Designing an antibody against an Xre family regulator

A small alanine, near the end of a helix crowded with arginines, marks this site on an Xre family transcriptional regulator from Burkholderiales. Every structure and outcome here is computed, and none comes from an experiment.

The target: MTASTALAFEARHLPHEGVAERFGRTVRRLRQARGWSQELLAARAELNRTYMGEIERASAMPSLQTAAKLAQALEVPLAELIQRCEPQLG

The starting antibody Fv: VH: QVQLVQSGAEVKKPGSSVKVSCKASGGTFSDYFISWVRQAPGQGLEYLGYIIPGFDIRNYNEKFKGRVTITADKSTSTAYMELSSLRSEDTAVYYCARELFLYSPDEDNTHVWGQGTMVTVSS VL: DVVMTQSPLSLPVTLGQPASISCRSSQSLDNSGDDGTLNWFQQRPGQSPRRLIYKDSNRASGVPDRFSGSGSGTDFTLKISRVEAEDVGVYYCMQTGHSPYTFGQGTKLEIK

Computed backbone of the complex, before any changes:
Amino acid sequence: MTASTALAFEARHLPHEGVAERFGRTVRRLRQARGWSQELLAARAELNRTYMGEIERASAMPSLQTAAKLAQALEVPLAELIQRCEPQLG
Amino acid sequence: QVQLVQSGAEVKKPGSSVKVSCKASGGTFSDYFISWVRQAPGQGLEYLGYIIPGFDIRNYNEKFKGRVTITADKSTSTAYMELSSLRSEDTAVYYCARELFLYSPDEDNTHVWGQGTMVTVSS
Amino acid sequence: DVVMTQSPLSLPVTLGQPASISCRSSQSLDNSGDDGTLNWFQQRPGQSPRRLIYKDSNRASGVPDRFSGSGSGTDFTLKISRVEAEDVGVYYCMQTGHSPYTFGQGTKLEIK
């Protein structure tokens, strides 16, 4: 990706979307790909069901420890999960 | 200028297997997921499943569970769909299609399709 | 599975006139938690399908503005404000709110 392309991509997305939104959408998409309900993911991650919903819709941002529990429950590397939360850097 | 190029047509006997490839060019392979869809002659579209290559997560239509396997090779940017225990009703054009995983909140969420691969199952 | 039902299945239209295609789901698509999960595809004769609309109402890149999508819950509509000759083909709705993803039966648009 060229520096020019990275800047254009960054300008389109960054002021409209924060870390919590990206994290919640990433978790939701991975859960849906597994075919799981929010309730099932919450149970697998040992989280409160209501809190799981808050994480997905970005009304709460989890701790690093909670993110690690979610990555383990989803059977994905924590680093890959966190990478999807970062803005694209040029 | 994303392109998906699929492997060529195949003629198969009942009970055998077929493996169709779908090579992606343009864009980052890990930024999207690859879907497989089929269309029997003169009929509508039927969803088989998908893979998220960046996470190696696969989702299958349960109708085909046990017979369909979807894989990806990130080093060659190629997805594969294998359908086993072929029957005559599996005769169809098989398509791969691409969608951005997360970062397409605007019009660039174009669902790019491969050209299709005809699989004919006959004795 | 969520059943997607399209109406009509055959749609003859005079050039320059509007066209409207309905898609109804057997379950609400609002409860998926996503920002819209209904897609519309066009398949011209002899070609691969292409996406026209995603997330219920967003036009895909390169799709003319005479195409519009609307609806929520269980009822969705694709409209073509002025049909052109190049619009001939089969139109499919597809939902991604519930697993497995499912298509409607298709609506064949023909020019009278």
């Amino acid at each position: 990706m060229t520096a020019s392309t990275a800047l254009a991509f960054e300008a389109r997305h960054l002021p409209h979307e924060g870390v919590a939104e990206r994290f919640g959408r990433t978790v939701r998409r991975l859960r849906q790909a597994r075919g799981w309900s929010q309730e099932l993911l919450a149970a697998r991650a040992e989280l409160n069901r209501t809190y799981m919903g808050e994480i997905e819709r970005a009304s709460a941002m989890p701790s690093l420890q909670t993110a690690a529990k979610l990555a383990q429950a989803l059977e994905v590397p924590l680093a890959e999960l966190i990478q999807r939360c970062e803005p694209q850097l040029g | 200028q994303v392109q998906l190029v699929q492997s060529g047509a195949e003629v198969k006997k009942p009970g055998s297997s077929v493996k169709v490839s779908c090579k992606a060019s343009g864009g980052t392979f890990s930024d999207y997921f690859i879907s497989w869809v089929r269309q029997a002659p003169g009929q509508g579209l039927e969803y088989l499943g998908y893979i998220i290559p960046g996470f190696d997560i696969r989702n299958y239509n349960e109708k085909f569970k046990g017979r369909v396997t979807i894989t990806a090779d990130k080093s060659t940017s190629t997805a594969y769909m294998e359908l086993s225990s072929l029957r005559s009703e599996d005769t169809a054009v098989y398509y791969c299609a691409r969608e951005l995983f997360l970062y397409s909140p605007d019009e660039d969420n174009t669902h790019v399709w491969g050209q299709g691969t005809m699989v004919t199952v006959s004795s | 599975d969520v059943v997607m039902t399209q109406s009509p299945l055959s749609l003859p239209v005079t050039l320059g006139q509007p066209a409207s295609i309905s898609c109804r789901s057997s379950q609400s698509l609002d409860n998926s938690g996503d920002d819209g999960t209904l897609n519309w595809f066009q398949q011209r004769p002899g070609q691969s399908p292409r996406r026209l609309i995603y997330k219920d109402s967003n036009r895909a890149s390169g799709v003319p503005d005479r195409f519009s999508g609307s609806g929520s819950g269980t009822d969705f509509t694709l409209k073509i404000s002025r049909v052109e000759a190049e619009d001939v083909g089969v139109y499919y709705c597809m939902q991604t709110g519930h697993s497995p993803y499912t298509f409607g039966q298709g609506t064949k648009l023909e020019i009278k």

Numbering is sequential along each chain. Antibody residues are marked VH or VL, and all others belong to the target. That alanine, Ala33, initially lies against VH Tyr50, VH Ile57 and VH Asn59. Each design is built on, and compared with, the best so far, called the reference.

VH F33D replaces a CDR-H1 phenylalanine that grazes Arg29. Does the variant gain or lose predicted affinity? Neither: it ranks about the same, and the reference stays. The aspartate forms a salt bridge with Arg29, whose benefit may be offset by the cost of stripping water from both charges.

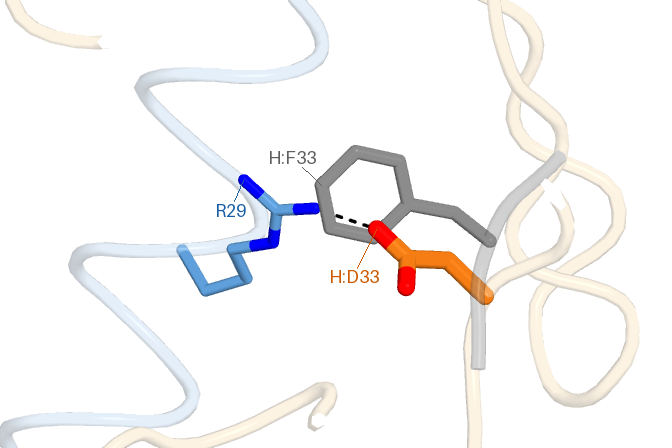
VH F33D beside Arg29, with the old side chain gray, the new one orange and the target blue. In every panel, a dashed line is a polar contact in that particular model; some don't hold up in repeat predictions, and the text doesn't count them.

VL G33D replaces a CDR-L1 glycine that brushes Arg28. Does it compromise modelled binding? No, it strengthens it, and this design becomes the reference. The aspartate makes a backbone hydrogen bond to Arg28, the pose shifts, and VH Tyr50 takes over from VH Asn59 in bonding to the Ala33 backbone. An acid plausibly suits these arginine-rich surroundings.

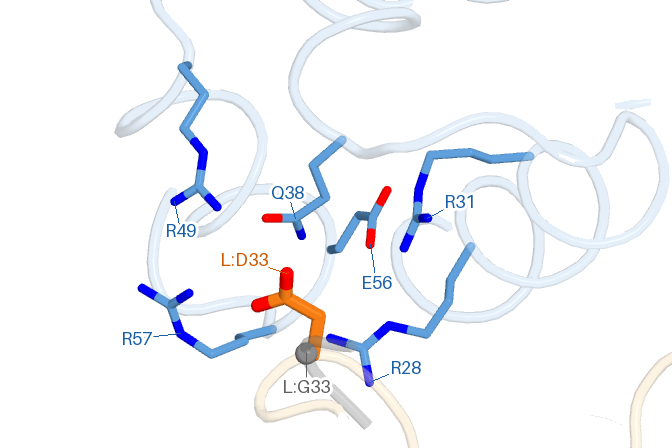
VL G33D with Arg28, Arg31, Gln38, Arg49, Glu56 and Arg57.

VL S99R changes a CDR-L3 serine with no lasting hold on the target. Is the variant at least as good as the reference? Yes, it is predicted to surpass it, and is carried forward. The arginine hydrogen-bonds to the backbone of Gln32 and Ala33, probably because it can reach carbonyls exposed at the helix end.

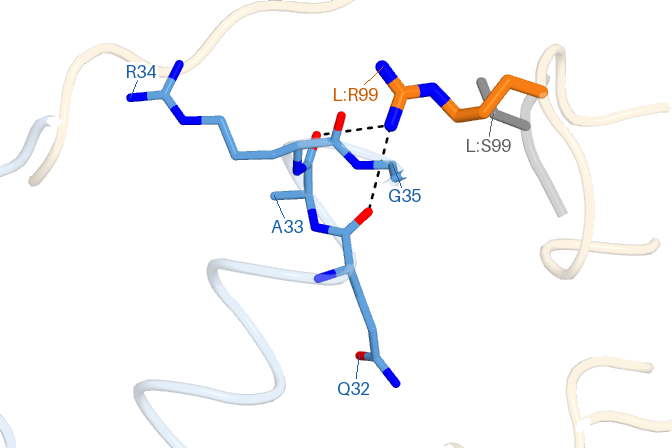
VL S99R with Gln32, Ala33, Arg34 and Gly35.

VH F33P removes a ring now resting on Arg29. In CDR-H3, VH Y103V changes a residue with a backbone hydrogen bond to Arg25, and VH E107R one with no stable contact. Are they likely to strengthen binding? No, predicted binding is far weaker, and the reference stands. The pose shifts, the proline and arginine find no partner, the valine only skims Arg29, and VH Phe101 loses its backbone bond to Arg29. Lost rings and added positive charge could both hurt, but the mutations cannot be judged separately.

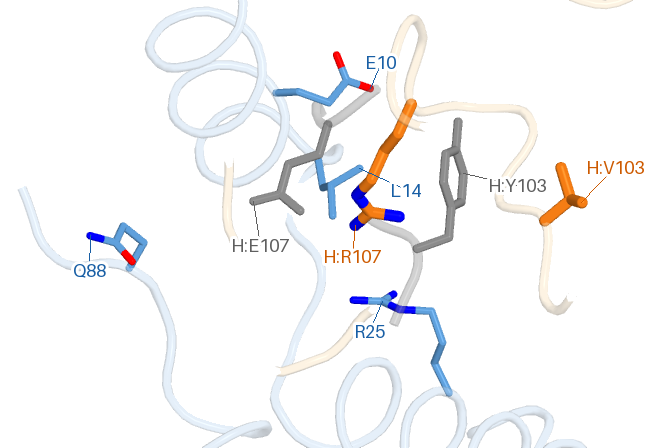
VH E107R and VH Y103V with Glu10, Leu14, Arg25 and Gln88.

VL R99N replaces the arginine bonded to the backbone of Gln32 and Ala33. Does it loosen the modelled hold? Yes, the hold is reduced, so arginine stays. Asparagine merely brushes Gly35. It can donate hydrogen bonds too, but seems too short to deliver them here.

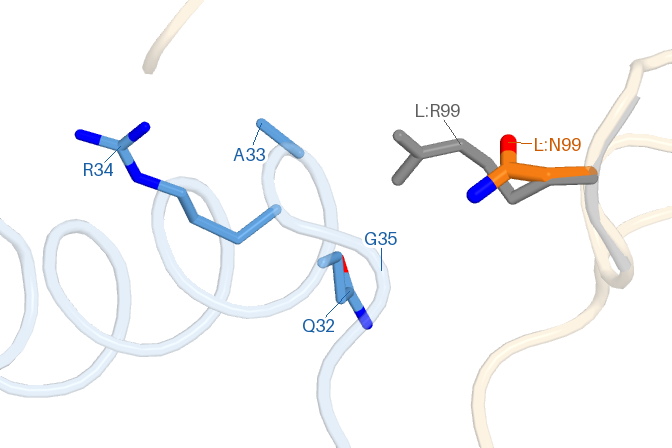
VL R99N with Gln32, Ala33, Arg34 and Gly35.

VL D34Q alters a CDR-L1 aspartate that forms a salt bridge with Arg31 and both touches and hydrogen-bonds to Gln32. Does predicted affinity rise or fall? It hardly moves, and the reference is kept. The glutamine makes no lasting contact, but the pose shifts and VL Asp33 picks up both partners, which may compensate.

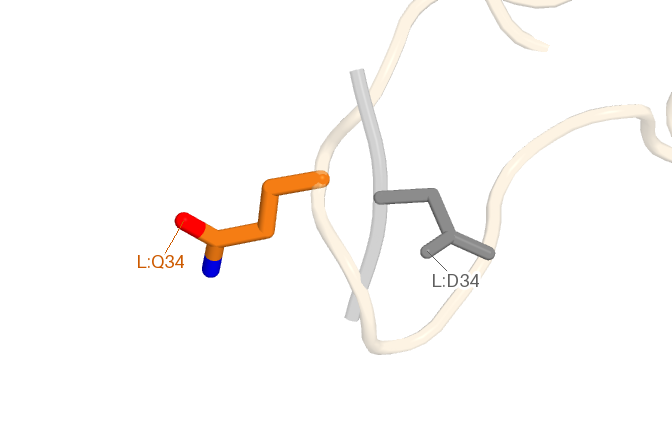
VL D34Q, with the old binder laid onto the new pose and no target residue near enough to draw.

VH T28S in CDR-H1 and VL S32D in CDR-L1 change residues without steady partners, while VH Y103P replaces the tyrosine with the backbone bond to Arg25. Do they compromise binding? No, they are predicted to strengthen it, and all three enter the reference. The proline keeps the backbone bond, the new serine stays unengaged, and VL Asp32 forms a salt bridge with Arg49. VL Asp33 takes over Arg31 from VL Asp34 and bonds to Gln32, though it also nears the like-charged Glu56. Better charge pairing is a plausible cause, but no mutation is tested alone.

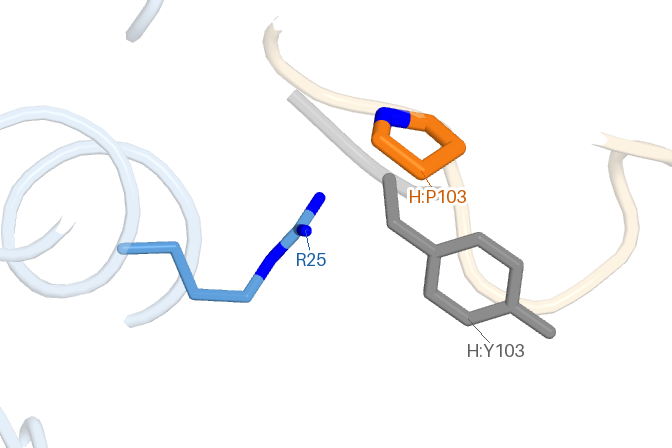
VH Y103P beside Arg25.

VH P105D changes a CDR-H3 proline that grazes Glu17. In CDR-L3, VL R99G removes the arginine bonded to the Gln32 backbone, and VL P100S changes its unengaged neighbour. Does this design at least match the reference? No, its predicted binding falls short, and it is set aside. None of the new residues holds the target. The lost arginine fits the VL R99N result, although removing prolines may also loosen both loops.

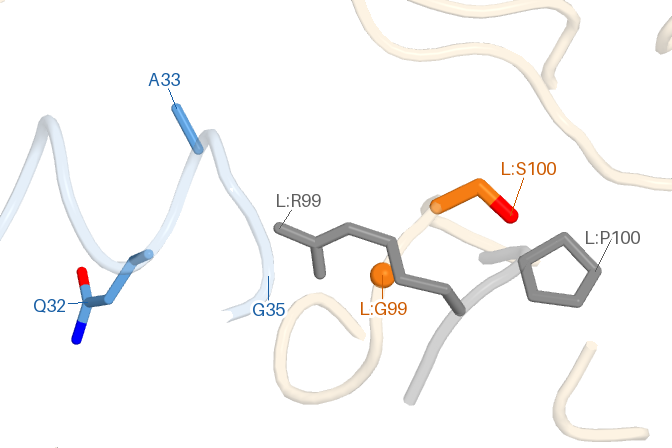
VL R99G and VL P100S with Gln32, Ala33 and Gly35.

VH F33R replaces the ring on Arg29, VH I57V shortens a CDR-H2 side chain lying against Ala33 and Arg34, and VH L102I reshapes a CDR-H3 contact with Arg25 and Thr26. Is stronger binding likely? No, it is predicted to weaken, and none is kept. The isoleucine retains its partners and adds Arg29, but the valine loses Ala33 and the new arginine sits close to Arg29. Charge repulsion and poorer packing may both contribute.

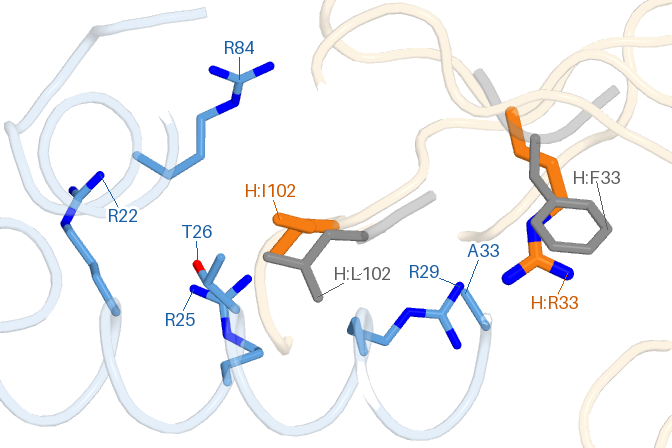
VH L102I and VH F33R with Arg22, Arg25, Thr26, Arg29, Ala33 and Arg84.

VH Y50F alters the CDR-H2 tyrosine that touches Ala33 and bonds to its backbone, and VH I57E the isoleucine against Ala33 and Arg34. VH F101V shrinks a CDR-H3 residue that covers Arg29 and Leu30 and makes a backbone bond to Arg29. Do they reduce the computed hold? Yes, it weakens, and the reference remains. The pose shifts, the bond to Ala33 goes with the hydroxyl, and the valine touches Gln32 instead. The glutamate gains a salt bridge with Arg34, apparently too little to repay the combined losses.

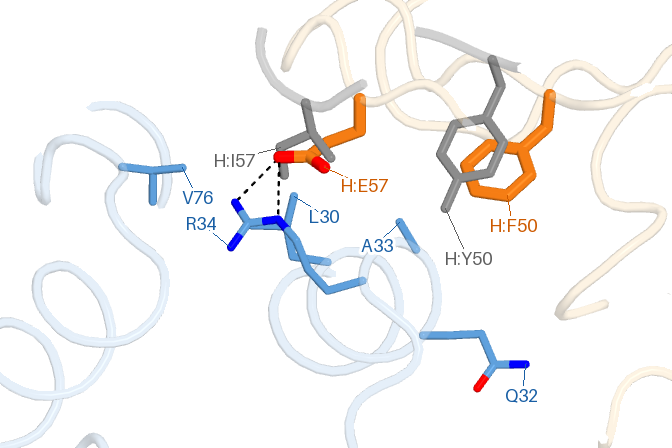
VH I57E and VH Y50F with Leu30, Gln32, Ala33, Arg34 and Val76.

VH T110V changes a CDR-H3 threonine with no regular target partner. Is affinity gained or lost? Neither, by prediction, so threonine stays. The similarly shaped valine is just as unengaged, which probably explains the tie.

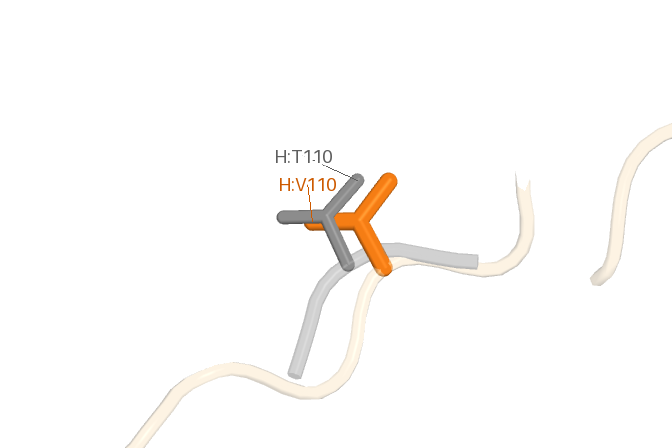
VH T110V, with no target residue close enough to draw.

VH H111Q replaces a CDR-H3 histidine that makes no stable contact. Does it compromise binding? No, modelled binding is about the same, and the reference is unchanged. Glutamine does not engage the target either.

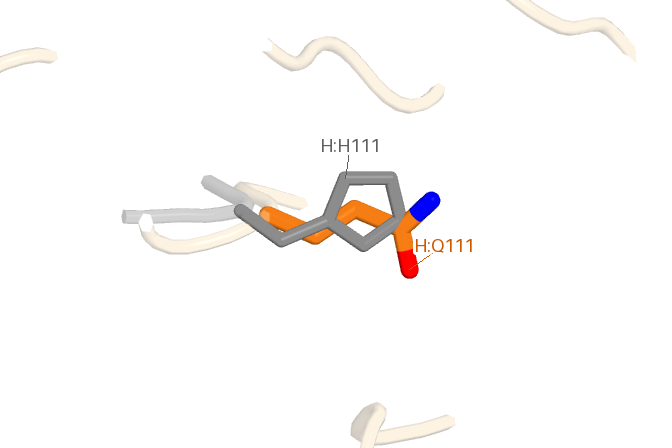
VH H111Q, with no target residue close enough to show.

VH S30D changes a CDR-H1 serine with a backbone bond to Arg84, VH I52L a CDR-H2 residue skimming Ala33, and VL D34S an aspartate now without a partner. Is this design as good as the reference? Yes, it roughly matches it in predicted binding, without replacing it. The backbone bond persists, the leucine grazes Leu30, and the new serine stays free. Other VH residues gain contacts with Arg29 and Ala33 and lose one with Thr26, with no evident net benefit.

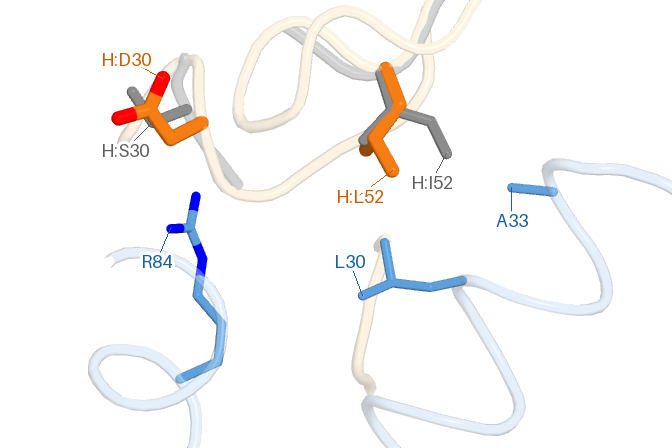
VH S30D and VH I52L with Leu30, Ala33 and Arg84.

VH R58E reverses an unengaged CDR-H2 charge, VH L102N replaces the leucine against Arg25 and Thr26, and VL D32P replaces the acid paired with Arg49. Are they likely to strengthen binding? No, the prediction is weaker, and they are dropped. The asparagine hydrogen-bonds to Arg25 and Thr26, while the glutamate and proline find no partner. VL Asp33 switches to Arg49, ceding Arg31 to VL Asp34 and losing its bond to Gln32. The cost may lie in this reshuffling or in losing a nonpolar contact.

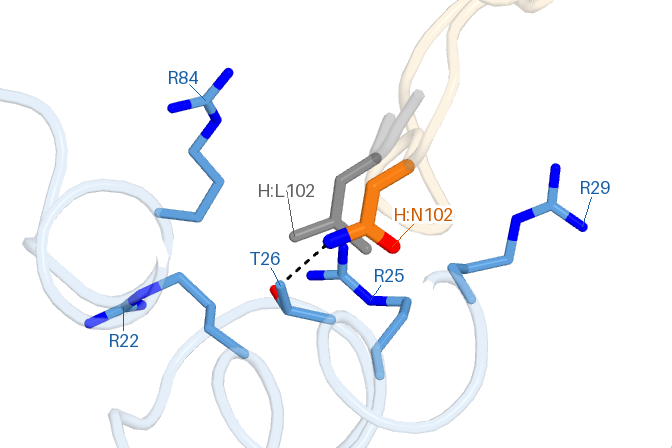
VH L102N with Arg22, Arg25, Thr26, Arg29 and Arg84.

VH S30G strips the side chain from the serine with the backbone bond to Arg84. Does it loosen the hold? No, the modelled hold is essentially unaffected, and serine stays. Glycine makes the same bond, as aspartate does, suggesting that the side chain matters little.

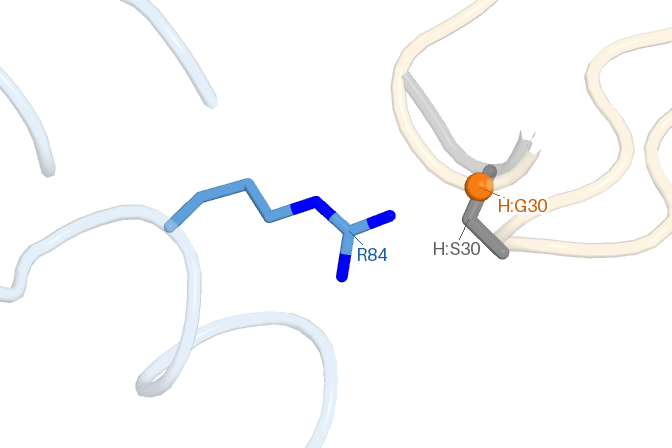
VH S30G beside Arg84.

The best design overall carries VH T28S, VH Y103P, VL S32D, VL G33D and VL S99R. It is predicted to bind far better than the start, with a confidently modelled interface.

Its sequence: VH: QVQLVQSGAEVKKPGSSVKVSCKASGGSFSDYFISWVRQAPGQGLEYLGYIIPGFDIRNYNEKFKGRVTITADKSTSTAYMELSSLRSEDTAVYYCARELFLPSPDEDNTHVWGQGTMVTVSS VL: DVVMTQSPLSLPVTLGQPASISCRSSQSLDNDDDDGTLNWFQQRPGQSPRRLIYKDSNRASGVPDRFSGSGSGTDFTLKISRVEAEDVGVYYCMQTGHRPYTFGQGTKLEIK

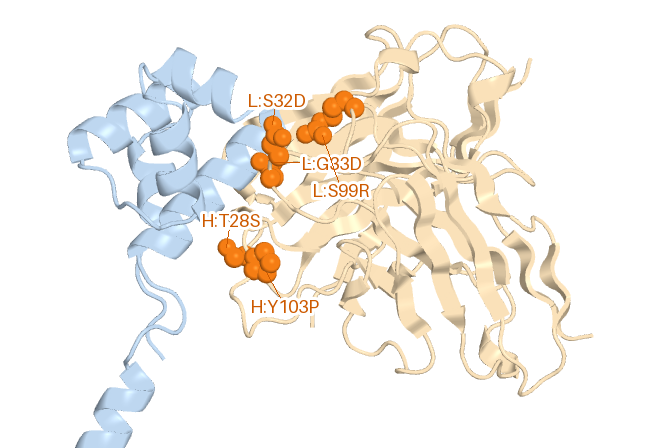
The whole final complex, with the target pale blue, the binder pale orange and side chains that differ from the start as orange spheres.

What, then, does this target want? The predictions favor an acidic CDR-L1 facing Arg28, Arg31 and Arg49. The evidence is direct for VL Asp33, while VL Asp32 is supported only in combination. They also favor a long hydrogen-bond donor, VL Arg99, reaching the backbone at Gln32, where serine and asparagine do less well.

On the VH side, the favored interface is largely aromatic and nonpolar. VH Tyr50 and VH Ile57 cover Ala33, VH Phe101 lies over Arg29 and Leu30, and VH Leu102 meets Arg25 and Thr26, though these are only ever changed in groups. VH Phe55, never varied, rests against Leu30, Val76, Glu80 and Arg84. VH Ser30 and VH Pro103 contribute backbone bonds, while VH positions 30, 110 and 111 and VL position 34 tolerate the substitutions tried.

The predictions argue against shortening VL Arg99 and, less directly, against trimming the nonpolar contacts or placing a positive charge beside Arg29. Even on so basic a surface, an extra salt bridge does not guarantee better predicted binding.